The surface covered by this minibinder lay on a Fur family ferric uptake regulator from Caldicellulosiruptor. It ran from a group of helices across nonpolar strand residues to a loop bearing acidic side chains.

Target sequence: MNDINLLKEDLEKRGIKPSLIRIKVYEYLKKHRTHPTAEEVYLNLSKEIPTLSKTSVYNTLSLFVEKGLVQMLTIEENIARFDADTSVHGHFQCKVCCKIYDFLVEKESIQSYLDKNFDVEEIYVYYKGVCPYCKNKSLS

Starting binder, 81 residues: QLVEFNPDLSNAELLRAFMRAMRRQAPPGFPKAKRVRRYLMVQDGLRTRGRTREGRRQVMRELNRQALADIAAYRAKLAAQ

In silico complex, binder last:
């Protein structure tokens, strides 16, 4: 109950009219910090909402990105992933296990690399490589 | 055409070419939601119907048309301002 009211408030603050699908998609993204794809969101929510369509999920995610409630990650060139944490932070993807790690960045330091005359609207920090766990397993 | 179909490209390469062309052809201010939706539709269409050359051609033809219609509608909106 209280979690649903907070989700509705977040949607309304962004100018998004609440609906069951919109609340459920947003709840999923906040609860599961796995940077899911649109298909992963669809497959998991269709267990709860049998009539859910992929189109409804795609439209909802697109609306959330437009309104700034969610960000789209394109760290993988051909797969979009979604993150309800819209703060400026970094993403590292391991090329072996494909896991994506969040890490903190200092926004002021990153922005200082550009002339202040640039109107910066979005900042993304992507690293790719091999994570410590996969690096250690390659020794065995 | 937004992207000419090249049968030698992989599904991933087709998606990249589509999105690059959309970024080049869309005027400034084109809605992010429409770009994201087209990305998701091309990705899904190629995954589900893109196993054959003809399926890939049909997916790209349909989605090129839809993206161009979105861009044209937005340009018409700008011209009316």
């Amino acid at each position: 109950m209280n979690d649903i009211n907070l989700l509705k408030e977040d949607l309304e603050k962004r100018g998004i009219k609440p609906s069951l699908i919109r609340i459920k998609v947003y709840e999923y993204l906040k609860k599961h910090r796995t940077h899911p794809t649109a298909e992963e969101v669809y497959l998991n929510l269709s267990k709860e909402i049998p009539t859910l369509s992929k189109t409804s999920v795609y439209n909802t995610l697109s609306l959330f990105v437009e309104k700034g409630l969610v960000q789209m990650l394109t760290i993988e060139e051909n797969i979009a992933r979604f993150d309800a944490d819209t703060s400026v932070h970094g993403h590292f993807q391991c090329k072996v296990c494909c896991k994506i790690y969040d890490f903190l960045v200092e926004k002021e330091s990153i922005q200082s690399y550009l002339d202040k005359n640039f109107d910066v609207e979005e900042i993304y920090v992507y690293y790719k490589g091999v994570c410590p766990y996969c690096k250690n397993k390659s020794l065995s | 055409q937004l992207v000419e179909f090249n049968p030698d490209l992989s599904n991933a390469e087709l998606l990249r070419a589509f999105m690059r062309a959309m970024r080049r052809q869309a005027p400034p201010g084109f809605p992010k939601a429409k770009r994201v939706r087209r990305y998701l539709m091309v990705q899904d269409g190629l995954r589900t119907r893109g196993r054959t050359r003809e399926g890939r051609r049909q997916v790209m033809r349909e989605l090129n048309r839809q993206a161009l219609a979105d861009i044209a509608a937005y340009r018409a909106k700008l011209a009316a301002q």

None of these binders was made or tested; all structures and binding effects were computed.

In the starting model, binder helix 2 supplied most of the interface, from K32 to R47, while helix 1 met the target loop at E77 and N78. Each mutant was built on the best design so far, the incumbent, and compared with it. Mutations always refer to the binder.

A33H put an imidazole ring in place of a helix 2 methyl group that rested against target S62 and E66. The predicted verdict was an impaired binder. The mutant could not be placed reliably on the target, so its contacts were unknown. Histidine was probably too bulky for a spot so close to the target helix.

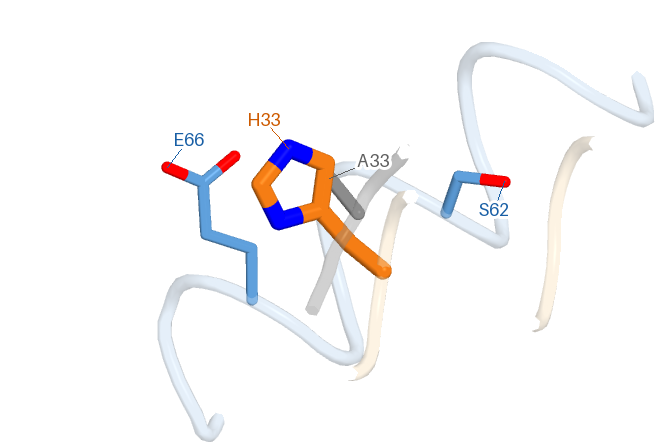
A33H beside target S62 and E66, with the old side chain in gray, the new one in orange and target residues in blue. Dashes in these pictures mark polar contacts in a single prediction; the text goes by what most predictions agree on, which may be fewer bonds.

A33Y replaced the same alanine, next to target S62 and E66, with tyrosine. Relative to the incumbent, it was predicted to bind worse. Again no dependable complex emerged. Losses with two chemically different rings suggested a shortage of room at this position.

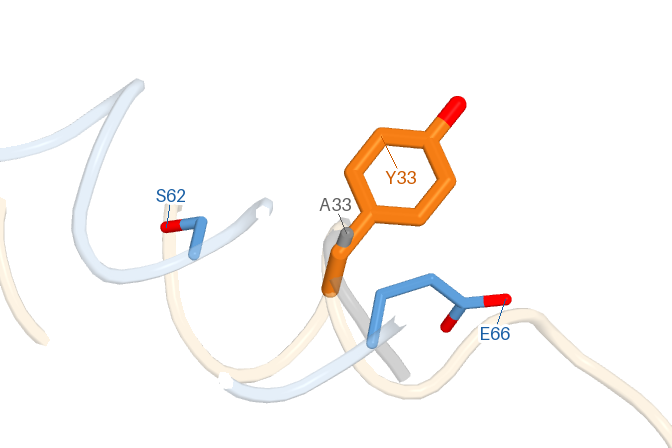
A33Y beside target S62 and E66.

A12T+K32R+Y39K changed three interface residues. Binder A12 had touched target N78, K32 had touched target V65 and formed a salt bridge with E122, and Y39 had hydrogen-bonded to the target backbone at E77 and A80. Carrying these mutations, the binder was impaired in predicted binding. Its placement was uncertain, and the loss could not be assigned to any one change.

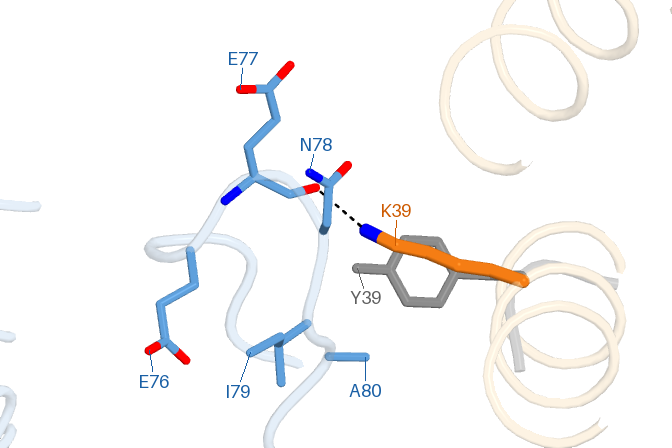
Y39K with the target loop from E76 to A80.

Q43E gave a negative charge to a helix 2 residue that lay against target I79 and hydrogen-bonded to the backbone of N78. The mutation was computed to enhance affinity, and this mutant became the incumbent. E43 stayed against target I79 but bonded to the backbone of A80 instead. A carboxylate is a good acceptor for a backbone NH, which may explain the gain.

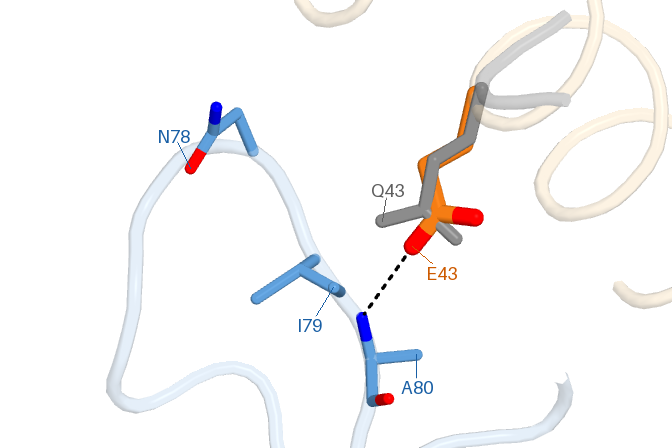
Q43E with target N78, I79 and A80.

E43M exchanged that glutamate, with its contacts to target I79 and the A80 backbone, for a nonpolar side chain. The binder was expected to bind less tightly. No reliable arrangement was found, but methionine is a poor hydrogen-bond partner and presumably could not hold the loop in the same way.

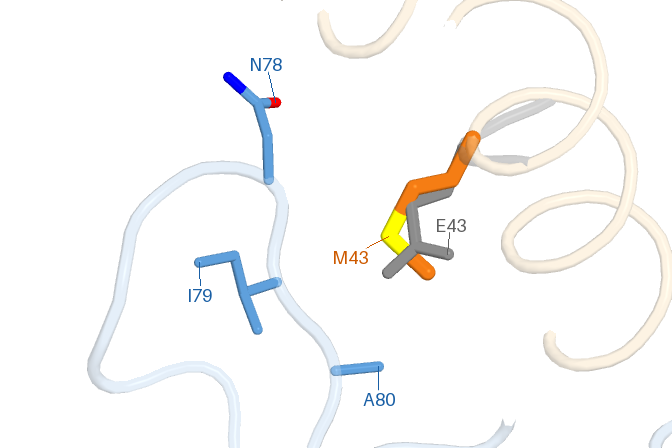
E43M with target N78, I79 and A80.

Y39Q+L40V+E43K altered the middle of helix 2, where Y39 touched target A80, L40 sat against target Y58 and F82, and E43 held target I79 and A80. In the prediction, this mutant engaged the target far less strongly than the incumbent did. Its contacts could not be established. Reduced nonpolar contact and the charge reversal were both plausible causes, but they were not separated.

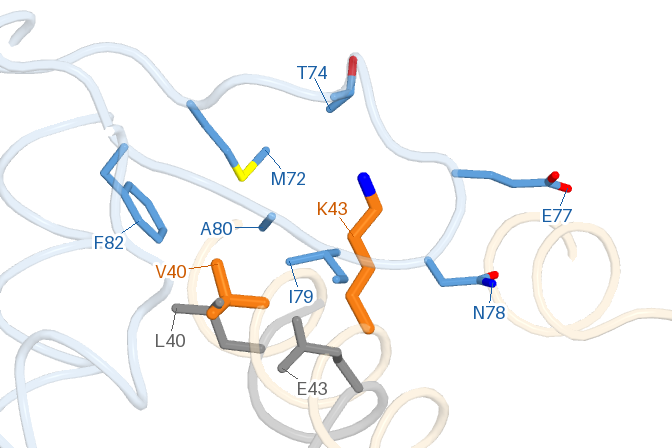
L40V+E43K with target M72, T74, E77 to A80, and F82.

K34I+R37K+E43D also fell within helix 2. K34 had no lasting target contact, R37 hydrogen-bonded to target N59 and made a backbone hydrogen bond with S62, and E43 met target I79 and A80. The computed verdict was impaired binding. I34 made no stable contact either, K37 kept only the bond to target S62, and D43 merely grazed target N78. The shorter side chains at 37 and 43 may have fallen short of their former partners, though neither was tried alone.

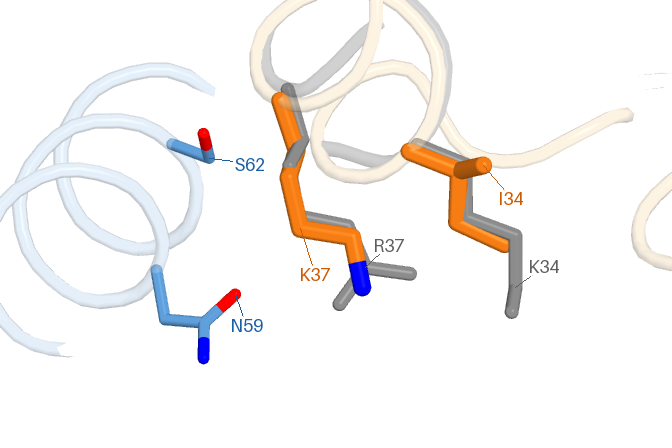
K34I+R37K with target N59 and S62.

V36S placed a small polar residue where a helix 2 valine nestled among target S62, V65 and M72. Against the incumbent, it was predicted to bind far worse. The model settled on no trustworthy complex. Valine probably filled a largely nonpolar hollow that serine was too small and too polar to occupy well.

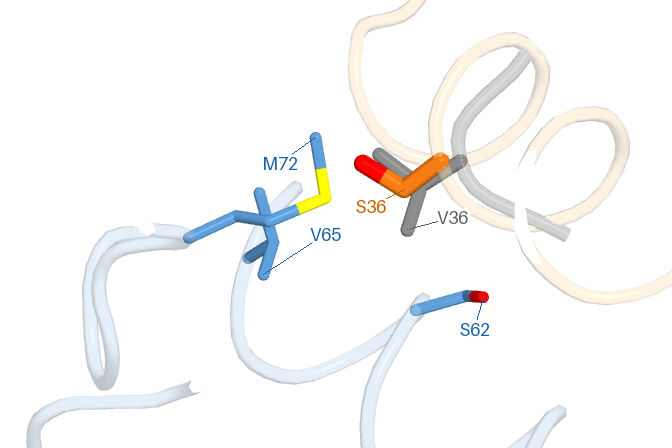
V36S among target S62, V65 and M72.

N11D+E43Q+N64Q changed two asparagines without regular target contacts, in helices 1 and 3, and restored glutamine where E43 met target I79 and A80. With these mutations, predicted binding improved, and all three were carried forward. D11 brushed target N78, while Q64 remained outside the interface. Q43 touched target N78 and I79 and kept the bond to the A80 backbone, and binder Y39 gained a contact with target T74. These small shifts did not reveal which mutation was responsible.

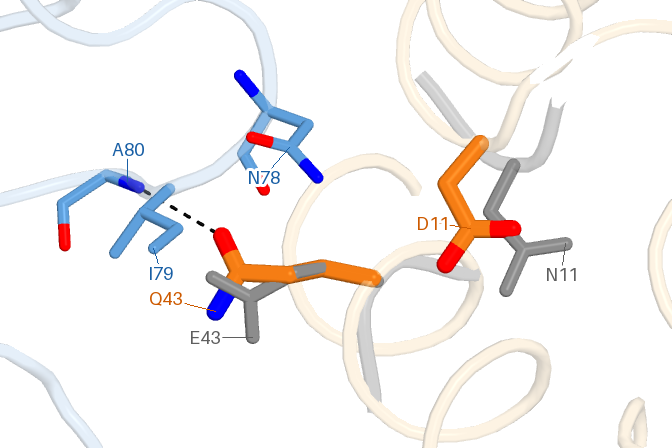
N11D+E43Q with target N78, I79 and A80.

R16E reversed the charge of a helix 1 residue that formed a salt bridge with target E77. It was predicted to reduce affinity. E16 found no steady partner, and binder A12, K32 and Y39 lost contacts with target E77, E66 and T74, respectively. Binder Q43 gained a bond to the target N78 backbone, while binder R47 came near the like-charged target K54. Losing the salt bridge likely loosened the hold on the acidic loop.

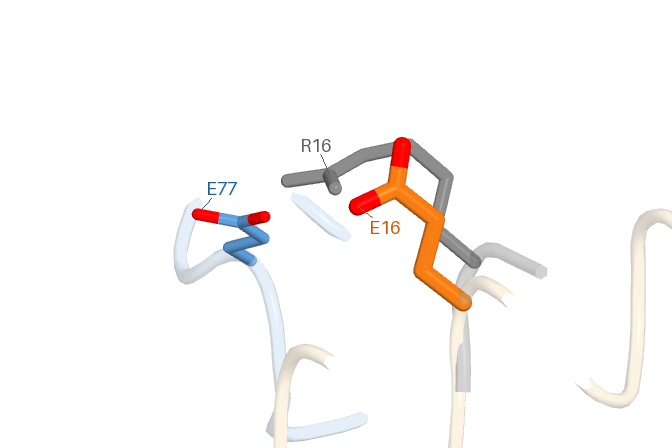
R16E opposite target E77.

L40V, this time alone, shortened the leucine that lay against target A38, Y58 and F82. The binder was expected to bind much less tightly. Its position on the target was unresolved. Valine probably could not reach as far toward the two aromatic rings, and its branching near the backbone also suits a helix less well.

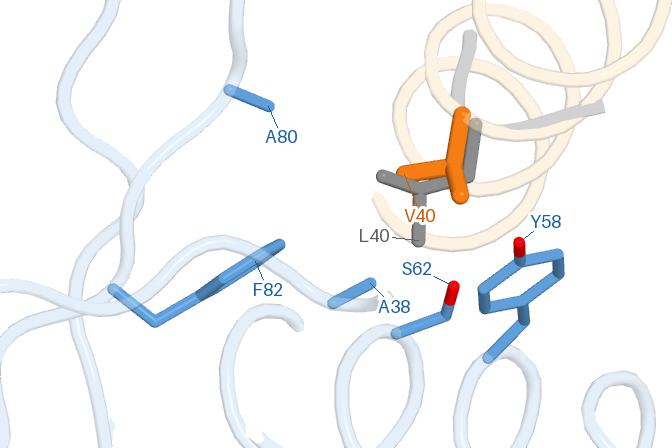
L40V with target A38, Y58, S62, A80 and F82.

Q43E, now alongside D11 and Q64, replaced the glutamine that touched target N78 and I79 and bonded to the A80 backbone. As modelled, the mutant engaged the target more strongly than the incumbent did, and took its place. E43 retained the contacts with target I79 and A80, though not N78. Glutamate had thus beaten glutamine in two backgrounds, perhaps through a stronger, charged hydrogen bond. By inference, the earlier gain from N11D+E43Q+N64Q came from one or both asparagine mutations.

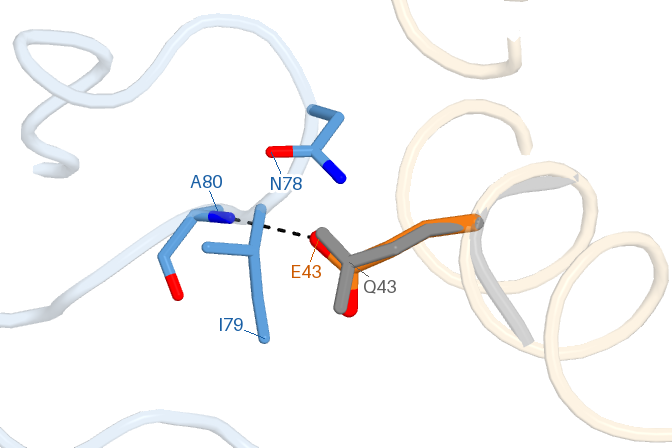
Q43E beside target N78, I79 and A80.

F30Y added a hydroxyl to a binder loop residue that had no persistent contact with the target. The predicted verdict was a roughly equivalent binder, and the incumbent stayed. Y30 did not engage the target either, which probably explained why the change mattered so little.

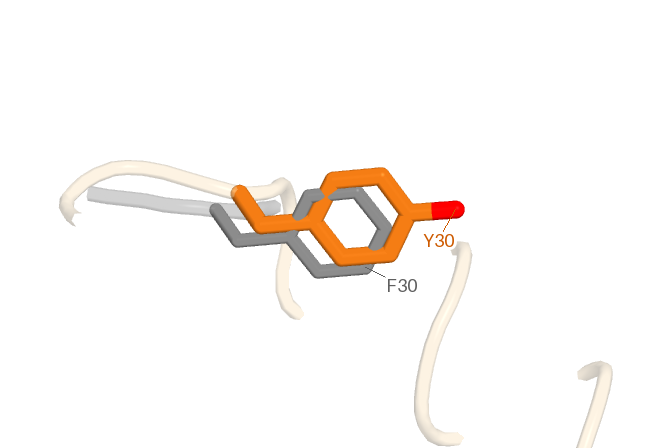
F30Y, with no target residue near enough to be drawn.

A12S added a hydroxyl to the helix 1 alanine that rested on target E77 and N78. Compared with the incumbent, it was predicted to bind worse. S12 touched the same residues, so the contacts did not explain the loss. Partial burial of the hydroxyl, or serine's weaker preference for helices, may have contributed.

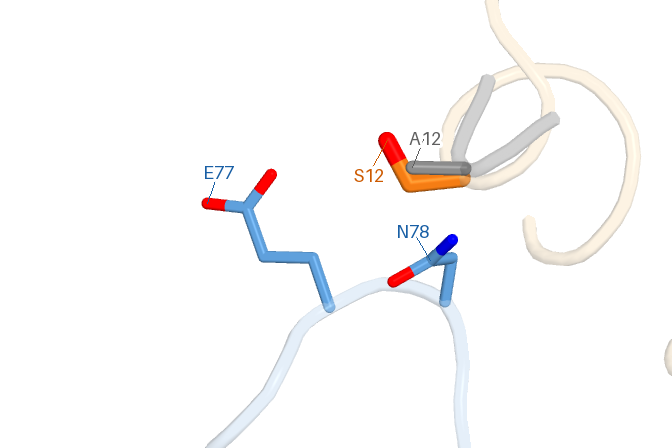
A12S with target E77 and N78.

R16V put a short nonpolar side chain in place of the arginine paired with target E77. Carrying it, the binder was greatly impaired in predicted binding. V16 made no lasting contact with the target. Both replacements at this position removed the salt bridge, the likely common cause, although the contacts did not show why the drop with valine was so large.

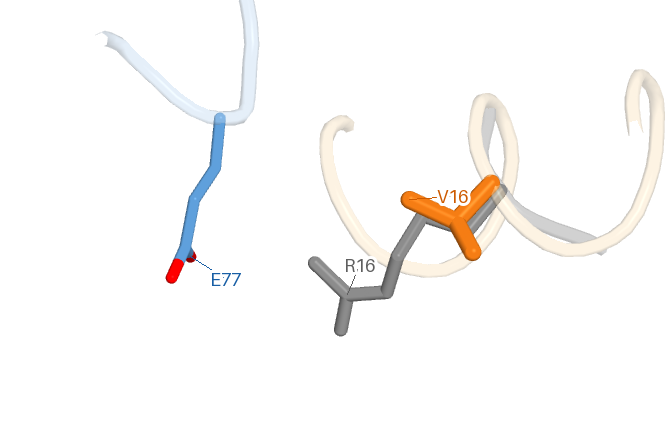
R16V opposite target E77.

D11Q+R37H+E43Y changed D11, which skimmed target N78, along with R37, bonded to target N59 and S62, and E43, which held target I79 and A80. The combination was computed to reduce affinity sharply. No credible complex was obtained. Histidine may have lacked arginine's reach and tyrosine may have crowded the target loop, but the individual effects were unknown.

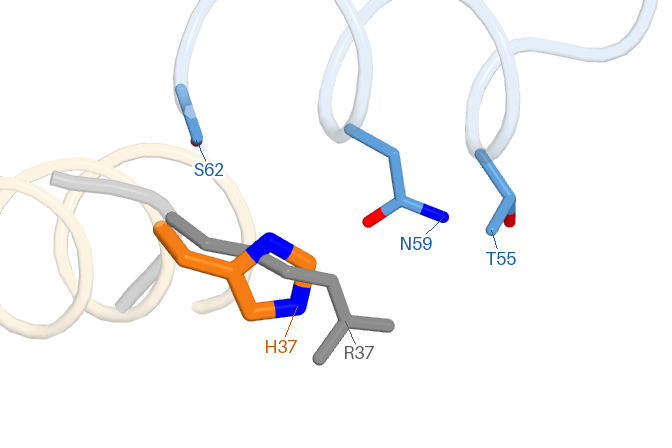
R37H with target T55, N59 and S62.

Y39R put a long, positive side chain where the helix 2 tyrosine lay against target T74 and A80. The binder was expected to bind more tightly, and the mutation was kept. R39 lay along target M72 and hydrogen-bonded to the backbone of E77, while binder E43 gained packing against target N78 and A80. Arginine probably suited this site by offering a hydrocarbon stem to the methionine and a charged hydrogen-bond donor to the acidic loop.

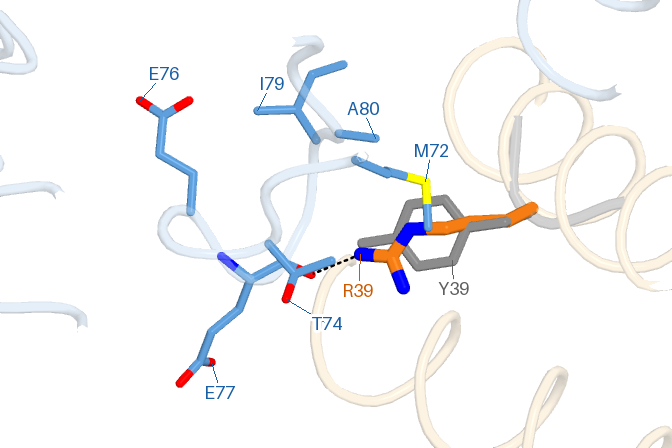
Y39R with target M72, T74, E76, E77, I79 and A80.

R39V replaced that arginine, in contact with target M72 and the E77 backbone, with valine. In the prediction, the mutant engaged the target far less strongly than the incumbent did. V39 only just reached target M72 and A80, the hydrogen bond was gone, and binder L40 lost its contact with target A38. The position appeared to need both length and a polar tip, which tyrosine and arginine each supplied.

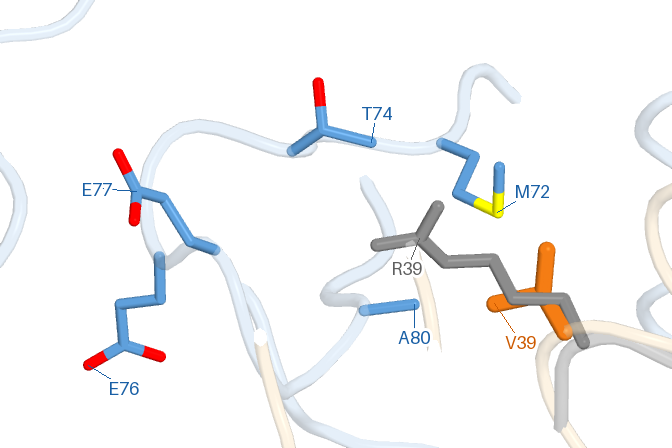
R39V with target M72, T74, E76, E77 and A80.

The best design overall carried N11D+Y39R+Q43E+N64Q. It was predicted to bind far better than the starting binder, and its interface was modelled with confidence.

Final binder: QLVEFNPDLSDAELLRAFMRAMRRQAPPGFPKAKRVRRRLMVEDGLRTRGRTREGRRQVMRELQRQALADIAAYRAKLAAQ

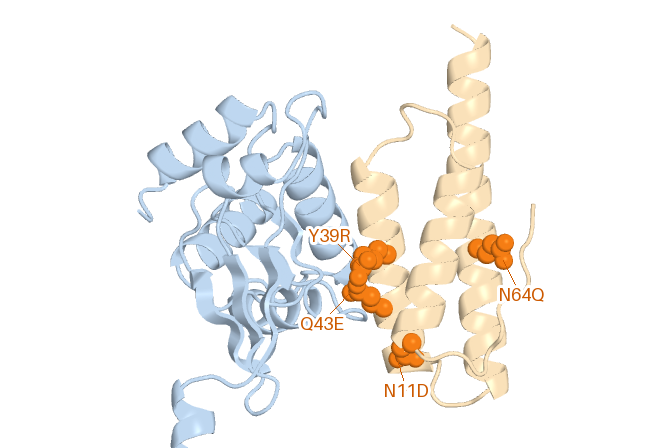
The final complex, with the target in pale blue, the binder in pale orange and the side chains of N11D+Y39R+Q43E+N64Q as orange spheres.

Taken together, the predictions favored a binder helix with a closely fitted nonpolar center: a small residue at 33 against target S62 and E66, valine at 36 against target V65 and M72, and leucine at 40 against target A38, Y58 and F82. The target loop was best held by arginine at 16 pairing with E77, arginine at 39 bonding to the E77 backbone, and glutamate at 43 bonding to the A80 backbone, with alanine preferred to serine at 12. The best design also kept binder R37 bonded to target N59, and salt bridges from binder K32, D44 and R47 to target E122, K54 and E39, respectively, though no single mutation probed their worth. The predictions argued against rings at 33, a small polar residue at 36, short branched side chains at 39 or 40, methionine at 43, and giving up the positive charge at 16.